# Substitutions in a nanobody against a KEOPS Pcc1-like subunit

The starting design was a 121-residue nanobody (VHH) aimed at the Pcc1-like subunit of the KEOPS complex from Thermoplasmata.

Target sequence: MQAIFNLKFKSKEQAEIILKALSPEINKYIPKTKIEITQKEEDIILSITSSQISSLRAACNSYLRWIYTAISVSEIQQ

Starting nanobody: QVQLQESGGGLEQPGGSLRLSCATSGVVSEPLAMGWYRQAPGKQRELVATFNALGRINYADFVEGRFTISRDNAKNTVYLQMNGLRPEDTAVYYCHAFISPGNTRTYRHYWGQGTQVTVSS

The predicted pose of the binder on its target:
Amino acid sequence: MQAIFNLKFKSKEQAEIILKALSPEINKYIPKTKIEITQKEEDIILSITSSQISSLRAACNSYLRWIYTAISVSEIQQ
Amino acid sequence: QVQLQESGGGLEQPGGSLRLSCATSGVVSEPLAMGWYRQAPGKQRELVATFNALGRINYADFVEGRFTISRDNAKNTVYLQMNGLRPEDTAVYYCHAFISPGNTRTYRHYWGQGTQVTVSS
Repeated sequence: MQAIFNLKFKSKEQAEIILKALSPEINKYIPKTKIEITQKEEDIILSITSSQISSLRAACNSYLRWIYTAISVSEIQQ
Repeated sequence: QVQLQESGGGLEQPGGSLRLSCATSGVVSEPLAMGWYRQAPGKQRELVATFNALGRINYADFVEGRFTISRDNAKNTVYLQMNGLRPEDTAVYYCHAFISPGNTRTYRHYWGQGTQVTVSS
């Protein structure tokens, strides 16, 4: 089972800041779940694959919630 | 290919010390995170210590100041200094990195094969 999110940011530099700010979620071990994050310029592609629907849902919610928080902080600190 | 190799595990007495090392081989990016996890028999793998790309260090509560994560200036080797060892620290310790091979900009979680730490009276 897989979920793929393509997130477009204002710039390559903003995307890099968001990646570096993902540390809390990458510290969480989620069994039987594969997470890939690809940066292409201003785009971030988040790919989450799991054999368990509950783990897939948990990982999606955690990564997306945290990305939203990181965007909010980065926009305040212009 | 990206590989993580742990070393420094072994048998110790309660109150003893061990220093774990993790070497990264292959061409890799700067890590978004790197650190140590452990897994005791029949338990889930749990965080011990990690650092991120911003230099922030995070320790699990059970560490209680006994362990120290560090890395050398070359950024290719990460250490875990383990002091005040207890029987409940007995586990396989895994090196972890969230990194991208080469210039792909595709970040994945990588794990070593683990090193056994045993603390017994």

Nothing was tested at the bench: all structures and binding outcomes are model predictions. Numbering runs sequentially along each chain, without an antibody scheme.

The nanobody's CDR3 lay along a target strand, with R105 and Y107 making backbone hydrogen bonds to target Q39 and I37, and R108 forming a salt bridge with target E36. From CDR1 and CDR2, L32, A53 and L54 rested on the target helix around K20. Framework residues Y37, R45 and W111 gathered around Y29 in the target loop that follows this helix.

A script chose the substitutions, and each variant was built on and compared with the current lead, initially the starting design.

## Round 1: N58G+R105Y+Y107V

In CDR3, R105 and Y107 paired with the target strand, although R105 also sat near the like-charged target K12. N58 in CDR2 had no steady contact.

The variant was predicted to bind far less avidly than the current lead and was dropped. No reliable pose emerged. Backbone hydrogen bonds can survive a side-chain change in principle, so these side chains may have helped position CDR3, but the three effects could not be separated.

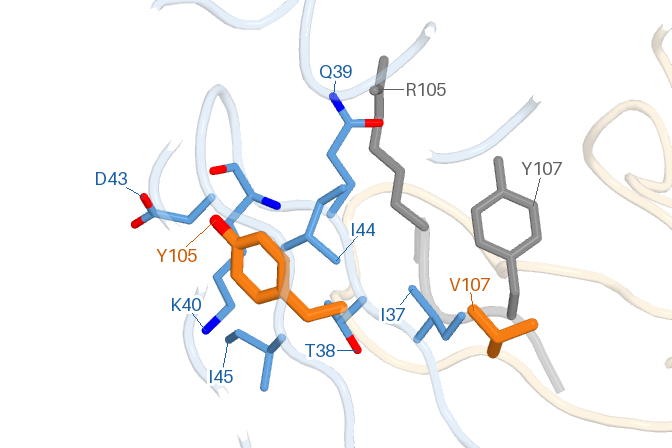
R105Y and Y107V laid onto the earlier pose beside target I37, T38 and Q39, with old side chains gray, new ones orange and target residues blue. Dashes in these pictures mark polar contacts in a single prediction; the discussion ignores those that don't recur across predictions.

## Round 2: L54E

L54 in CDR2 leaned on target K20. With glutamate there, predicted binding was judged equivalent, and the current lead stayed.

E54 touched target K20 and A21 but formed no salt bridge. The position apparently tolerated a charge without profiting from the nearby lysine.

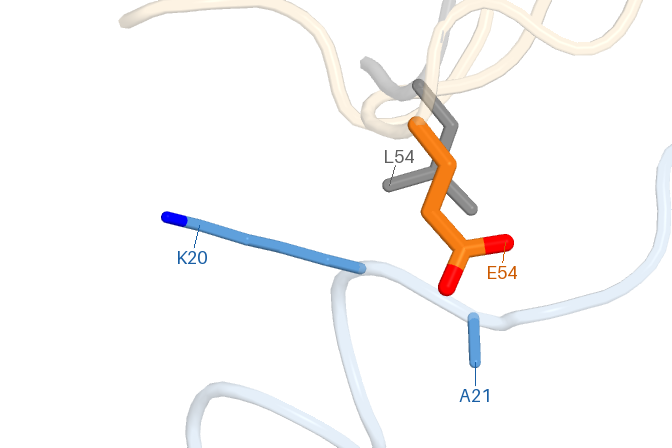
L54E beside target K20 and A21.

## Round 3: L32Y

L32 in CDR1 sat against target L19 and K20. On its own, tyrosine was expected to bind much less tightly, and it was discarded.

Y32 hydrogen-bonded to the backbone of both residues and reached target S23 and I26, but the nanobody's A53 and L54 lost contact with K20. The larger ring probably pushed CDR2 off the helix, at a cost its new bonds could not repay.

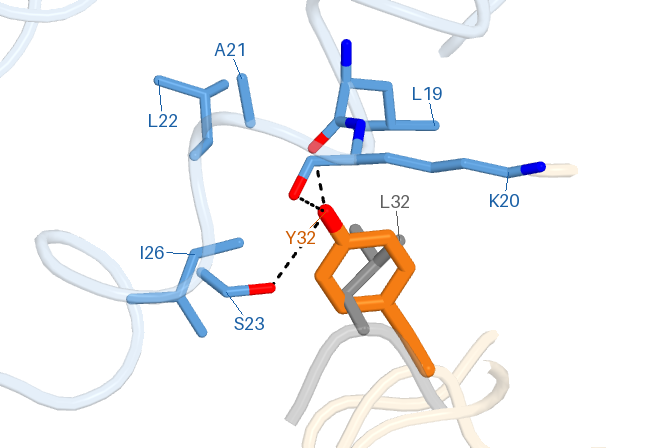
L32Y among target L19, K20, S23 and I26.

## Round 4: L32F+F98R+Y107A

L32 touched the target helix, while in CDR3 F98 packed against target I37 and Y107 paired with its backbone.

The modelled variant bound far less avidly and was set aside. It had no dependable pose. Extra bulk at 32, a charge at a hydrophobic contact and the missing ring at 107 were all plausible causes.

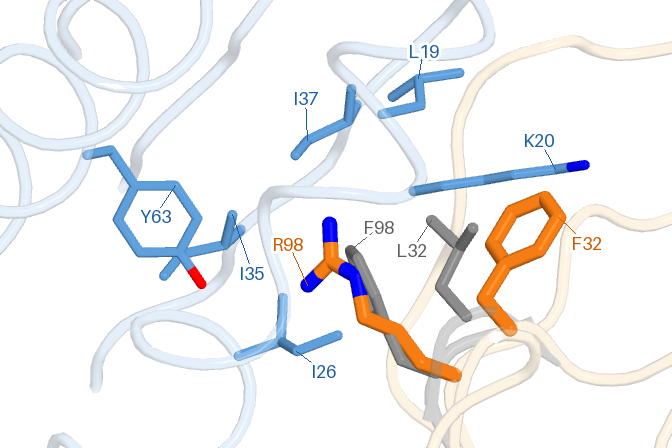
L32F and F98R laid onto the earlier pose near target L19, K20 and I37.

## Round 5: T50Y

T50 in CDR2 only grazed target N27. Tyrosine was judged equivalent in predicted binding and was not kept.

Y50 packed against target P24, as did framework L47. There seemed to be room for a ring beside this loop, but filling it brought no net benefit.

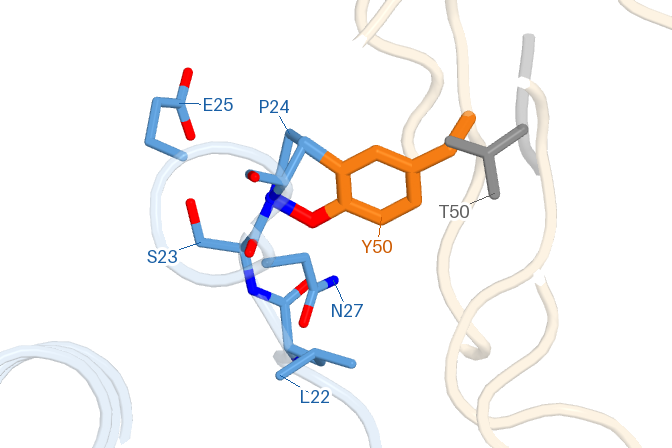
T50Y beside target P24 and N27.

## Round 6: A53F

A53 in CDR2 lay against target K20. Taken alone, phenylalanine was predicted to bind less tightly, so alanine stayed.

F53 still touched K20, and the nanobody's L32 and Y107 picked up target I26 and L19, respectively. However, L54 lost K20, suggesting that the ring displaced its neighbor from the helix.

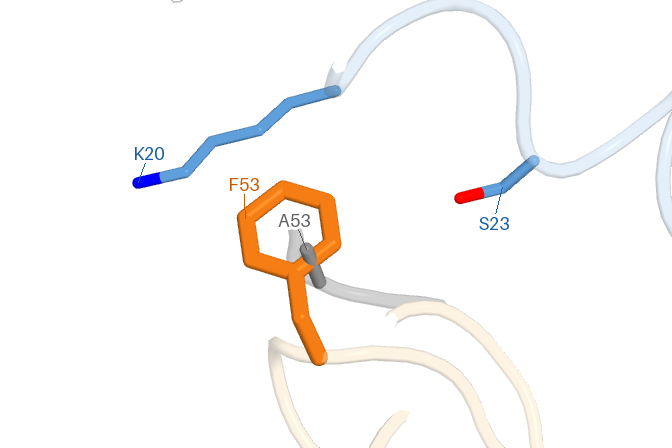
A53F near target K20 and S23.

## Round 7: H109N

H109 in CDR3 packed against I35 on the target strand. The asparagine variant was predicted to bind more avidly and became the current lead.

N109 only brushed target I35 and Y63, while framework Y37 gained a hydrogen bond to the backbone of target K28. The smaller side chain may have let the framework settle more favorably against the loop.

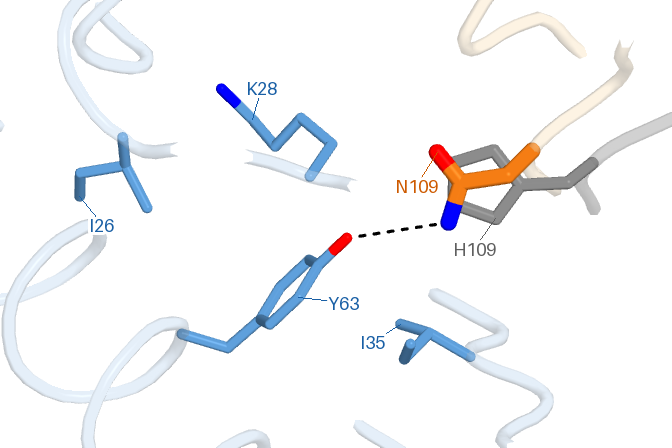
H109N near target K28, I35 and Y63.

## Round 8: L54V+I57L+N58R

All three positions lay in CDR2. In the current lead, L54 touched target K20 and A21, N58 touched P24, and I57 had no steady partner.

Predicted binding was judged worse, and the set was dropped. R58 formed a salt bridge with target E25, but no longer packed on P24. V54 kept only K20, L57 remained out of contact, and the nanobody's Y37 lost its bond to target K28. An exposed salt bridge competes with water and may have been too little compensation.

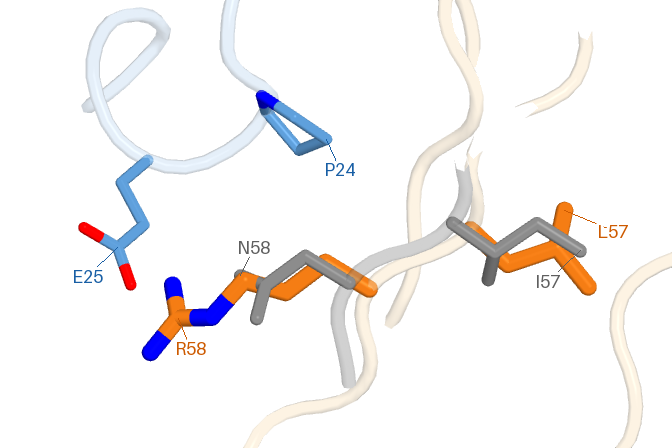
N58R and I57L near target P24 and E25.

## Round 9: N58Y

N58 in CDR2 rested on target P24. Tyrosine alone was expected to bind about as tightly, so the current lead was unchanged.

Y58 kept that contact, and the nanobody's N52 gained packing against target L22. Aromatic rings often sit well on proline, but here the ring apparently offered little beyond what asparagine supplied.

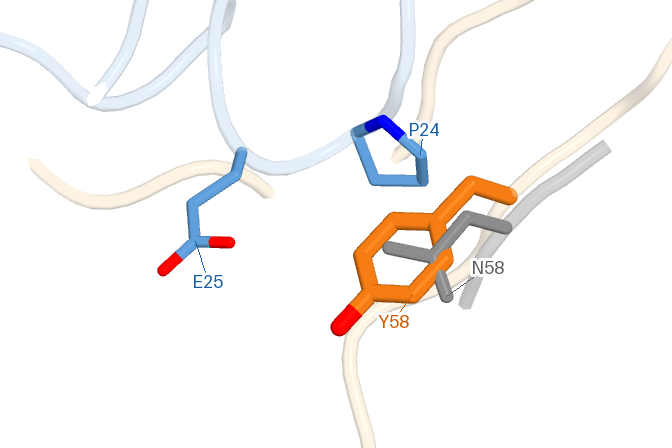
N58Y beside target P24 and E25.

## Round 10: A33V

A33 in CDR1 made no steady target contact. The valine variant was predicted to bind about as well as the current lead and was not adopted.

V33 reached target L22 and P24, while framework Y37 lost both its packing and its hydrogen bond with target K28. The changes may have cancelled out.

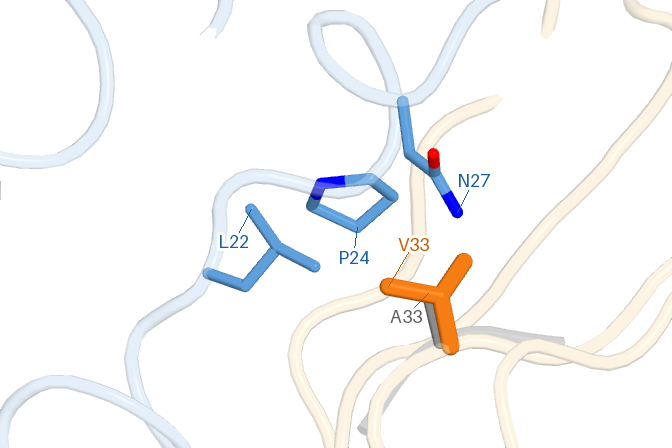
A33V near target L22, P24 and N27.

## Round 11: T50I+R56I+R108N

In CDR2, T50 packed on target P24 and R56 grazed it. R108 in CDR3 made the salt bridge to target E36, with the like-charged K34 nearby.

Computed binding was judged far worse, and the variant was discarded. N108 still touched E36 but without the charge pairing, I50 only skimmed target I26, and I56 had no steady contact. The nanobody's Y37 and N52 also lost their hydrogen bonds to the loop backbone. Weakening the hold on both strand and loop probably outweighed some new CDR3 packing on target I35 and L19.

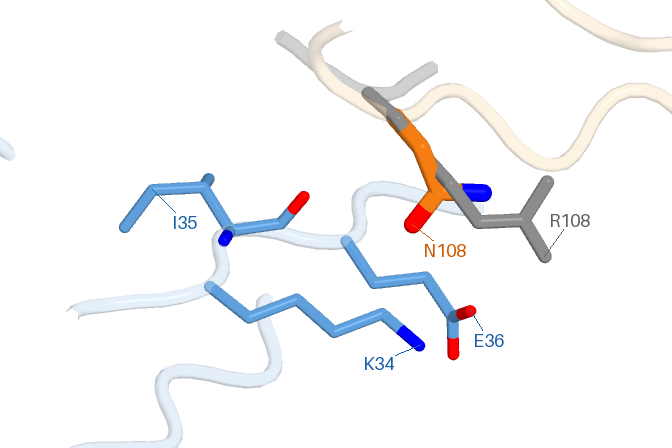
R108N beside target K34, I35 and E36.

## Round 12: L32M+L54V+F98E

In the current lead, L32 touched target L19 and L22, L54 touched K20 and A21, and F98 touched L22 and I37.

Together, the substitutions were expected to bind much less tightly and were rejected. The model could not place the variant with confidence. A charge among hydrophobic partners made F98E a reasonable suspect, as F98R had been, though neither was tested alone.

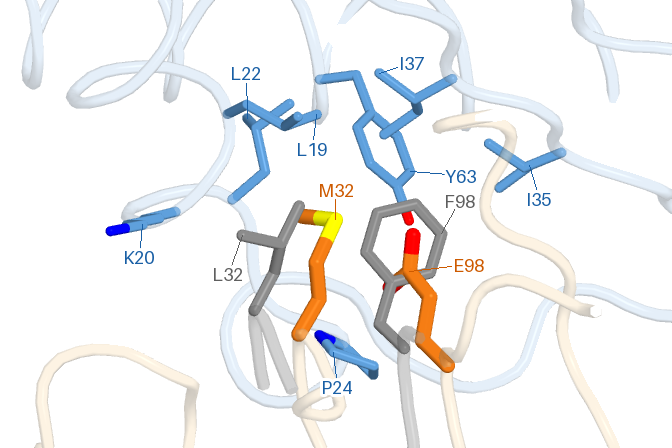
F98E and L32M near target L19, L22 and I37.

## Round 13: L32I+N52S+L54M

L32 and L54 held the end of the target helix, and N52 in CDR2 hydrogen-bonded to the backbone of target L22.

The variant was predicted to bind less avidly and was not kept. The pose shifted: I32 touched target L19, K20 and I26 and made a backbone hydrogen bond to S23, S52 only grazed S23, and M54 touched K20. The nanobody's T50 moved from target P24 to N27, and Y37 lost K28. Shortening residue 52 or branching residue 32 may have unseated the loop contacts.

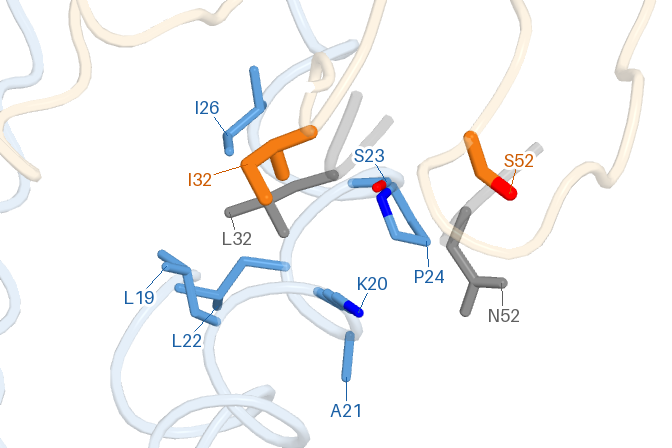
L32I and N52S near target L19, L22, S23 and I26.

## Round 14: M34T

M34 in CDR1 had no steady contact with the target. Predicted binding with threonine was judged equivalent, and methionine stayed.

T34 made no contact either, although framework Y37 gained packing on target N27. This position usually faces into the nanobody's core, which would fit the lack of effect.

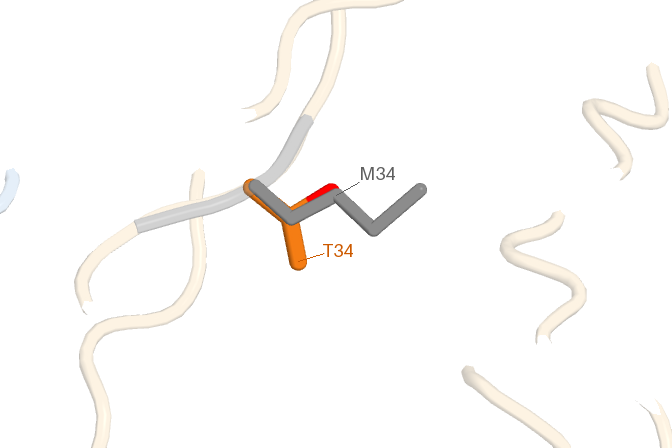
M34T, with no target residue close enough to be drawn.

## Round 15: A33V+L54M+I99L

A33 in CDR1 and I99 in CDR3 had no steady partners, while L54 in CDR2 touched target K20 and A21.

The combination was expected to bind more tightly, and all three substitutions entered the current lead. V33 now packed on target W66, M54 retained K20 and A21, and L99 stayed out of contact. The nanobody's Y37 and F98 lost packing on target K28 and L22, respectively. The hydrophobic contact with W66 may have helped, but A33V alone had neither reached it nor improved the prediction, so no single substitution earned the credit.

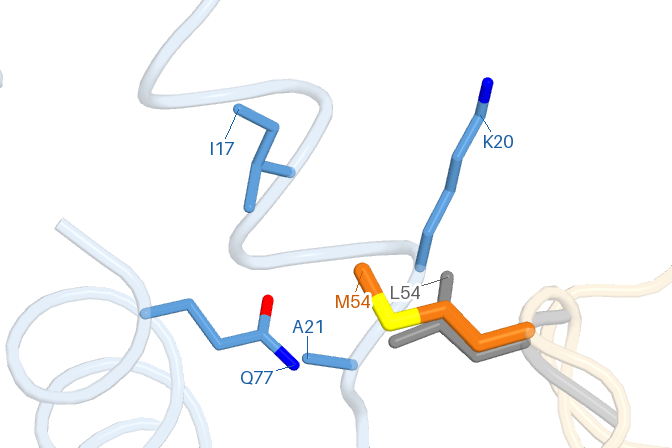
L54M near target I17, K20, A21 and Q77.

## Round 16: N58Y

N58 in CDR2 now touched both target P24 and E25. The tyrosine variant was predicted to bind more avidly and became the current lead.

Y58 had the same partners, so the contacts did not explain the gain. Since this substitution had been neutral in round 9, the intervening changes may have positioned its ring better over the proline.

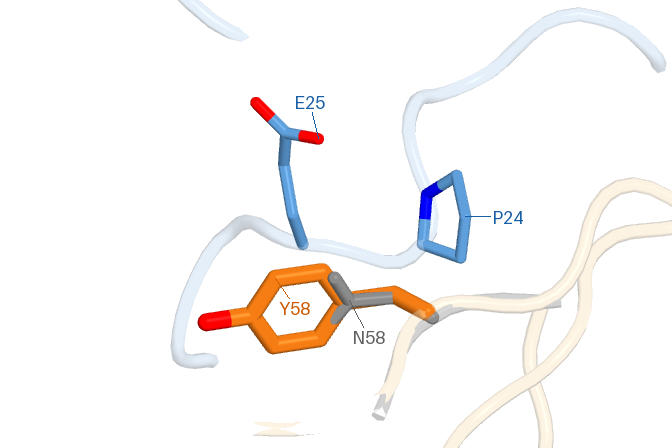
N58Y beside target P24 and E25.

## Round 17: V33I+T106N+N109Y

V33 in CDR1 packed on target W66. In CDR3, T106 touched target E36 and hydrogen-bonded to T38, and N109 now hydrogen-bonded to Y63.

Predicted binding was judged worse, and the set was dropped. I33 traded W66 for target L22 and P24, and N106 kept only the T38 bond. Y109 bonded to target N27 and Y63 and packed on N27 and I35. The nanobody's L47 and Y58 picked up target K28, but Y37 lost N27 and K28, and L32 lost L22. Added bulk may have rearranged the loop interface unfavorably.

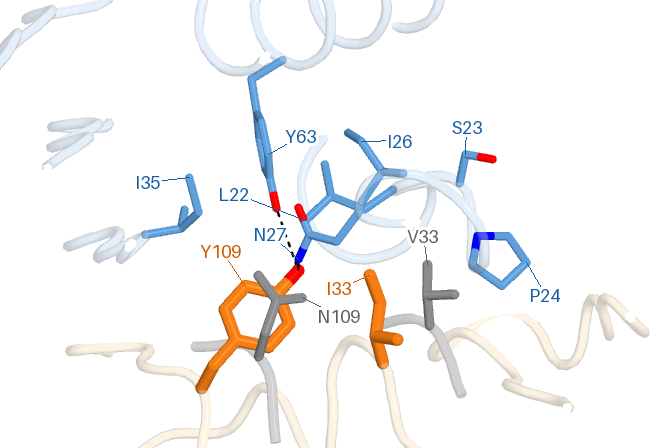
N109Y and V33I near target L22, P24, N27 and Y63.

## Round 18: R56N

R56 in CDR2 packed against target P24. Taken alone, asparagine was expected to bind less tightly, so arginine stayed.

N56 still touched P24, leaving no obvious lost contact. Arginine's length, or its charge near target E25, may have mattered.

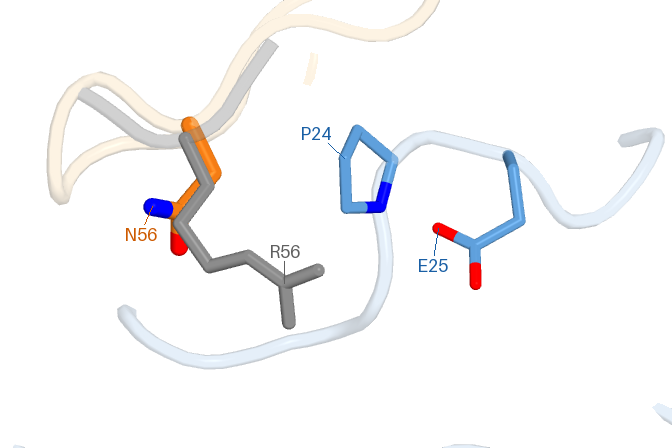
R56N near target P24 and E25.

## The final design

The best design was the round 16 lead, carrying A33V+L54M+N58Y+I99L+H109N. It had a confidently modelled interface and was predicted to bind far better than the start.

Final sequence: QVQLQESGGGLEQPGGSLRLSCATSGVVSEPLVMGWYRQAPGKQRELVATFNAMGRIYYADFVEGRFTISRDNAKNTVYLQMNGLRPEDTAVYYCHAFLSPGNTRTYRNYWGQGTQVTVSS

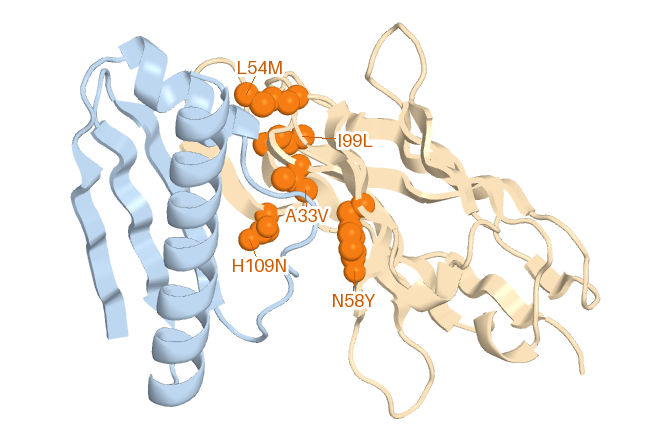
The whole final complex, with the target pale blue, the nanobody pale orange and side chains that differ from the start as orange spheres.

## What this target wants

Along the target strand, the predictions favored keeping the nanobody's R105, T106 and Y107 against Q39, T38 and I37, with positively charged R108 opposite E36. Hydrophobic F98 covered target I37 and W66, and small, polar N109 bonded to Y63. Variants that put a charge at 98 or removed the charge at 108 fared much worse, though always with other substitutions present.

At the helix, the predictions favored leucine at nanobody position 32 and a small residue at 53. Aromatic rings at either position appeared to crowd out the neighbors and are the clearest thing to avoid. Position 54 was more forgiving, and methionine there succeeded together with V33, which reached target W66, and L99.

At the loop, the favored design surrounded target P24 with T50, N52, long and basic R56, and aromatic Y58, whose benefit depended on the background. N52 and Y37 hydrogen-bonded to the loop backbone, while Y37, R45 and W111 enclosed target Y29. Overall, the predictions favored side chains that let the nanobody hold helix, loop and strand together, and disfavored new contacts made at the expense of established ones.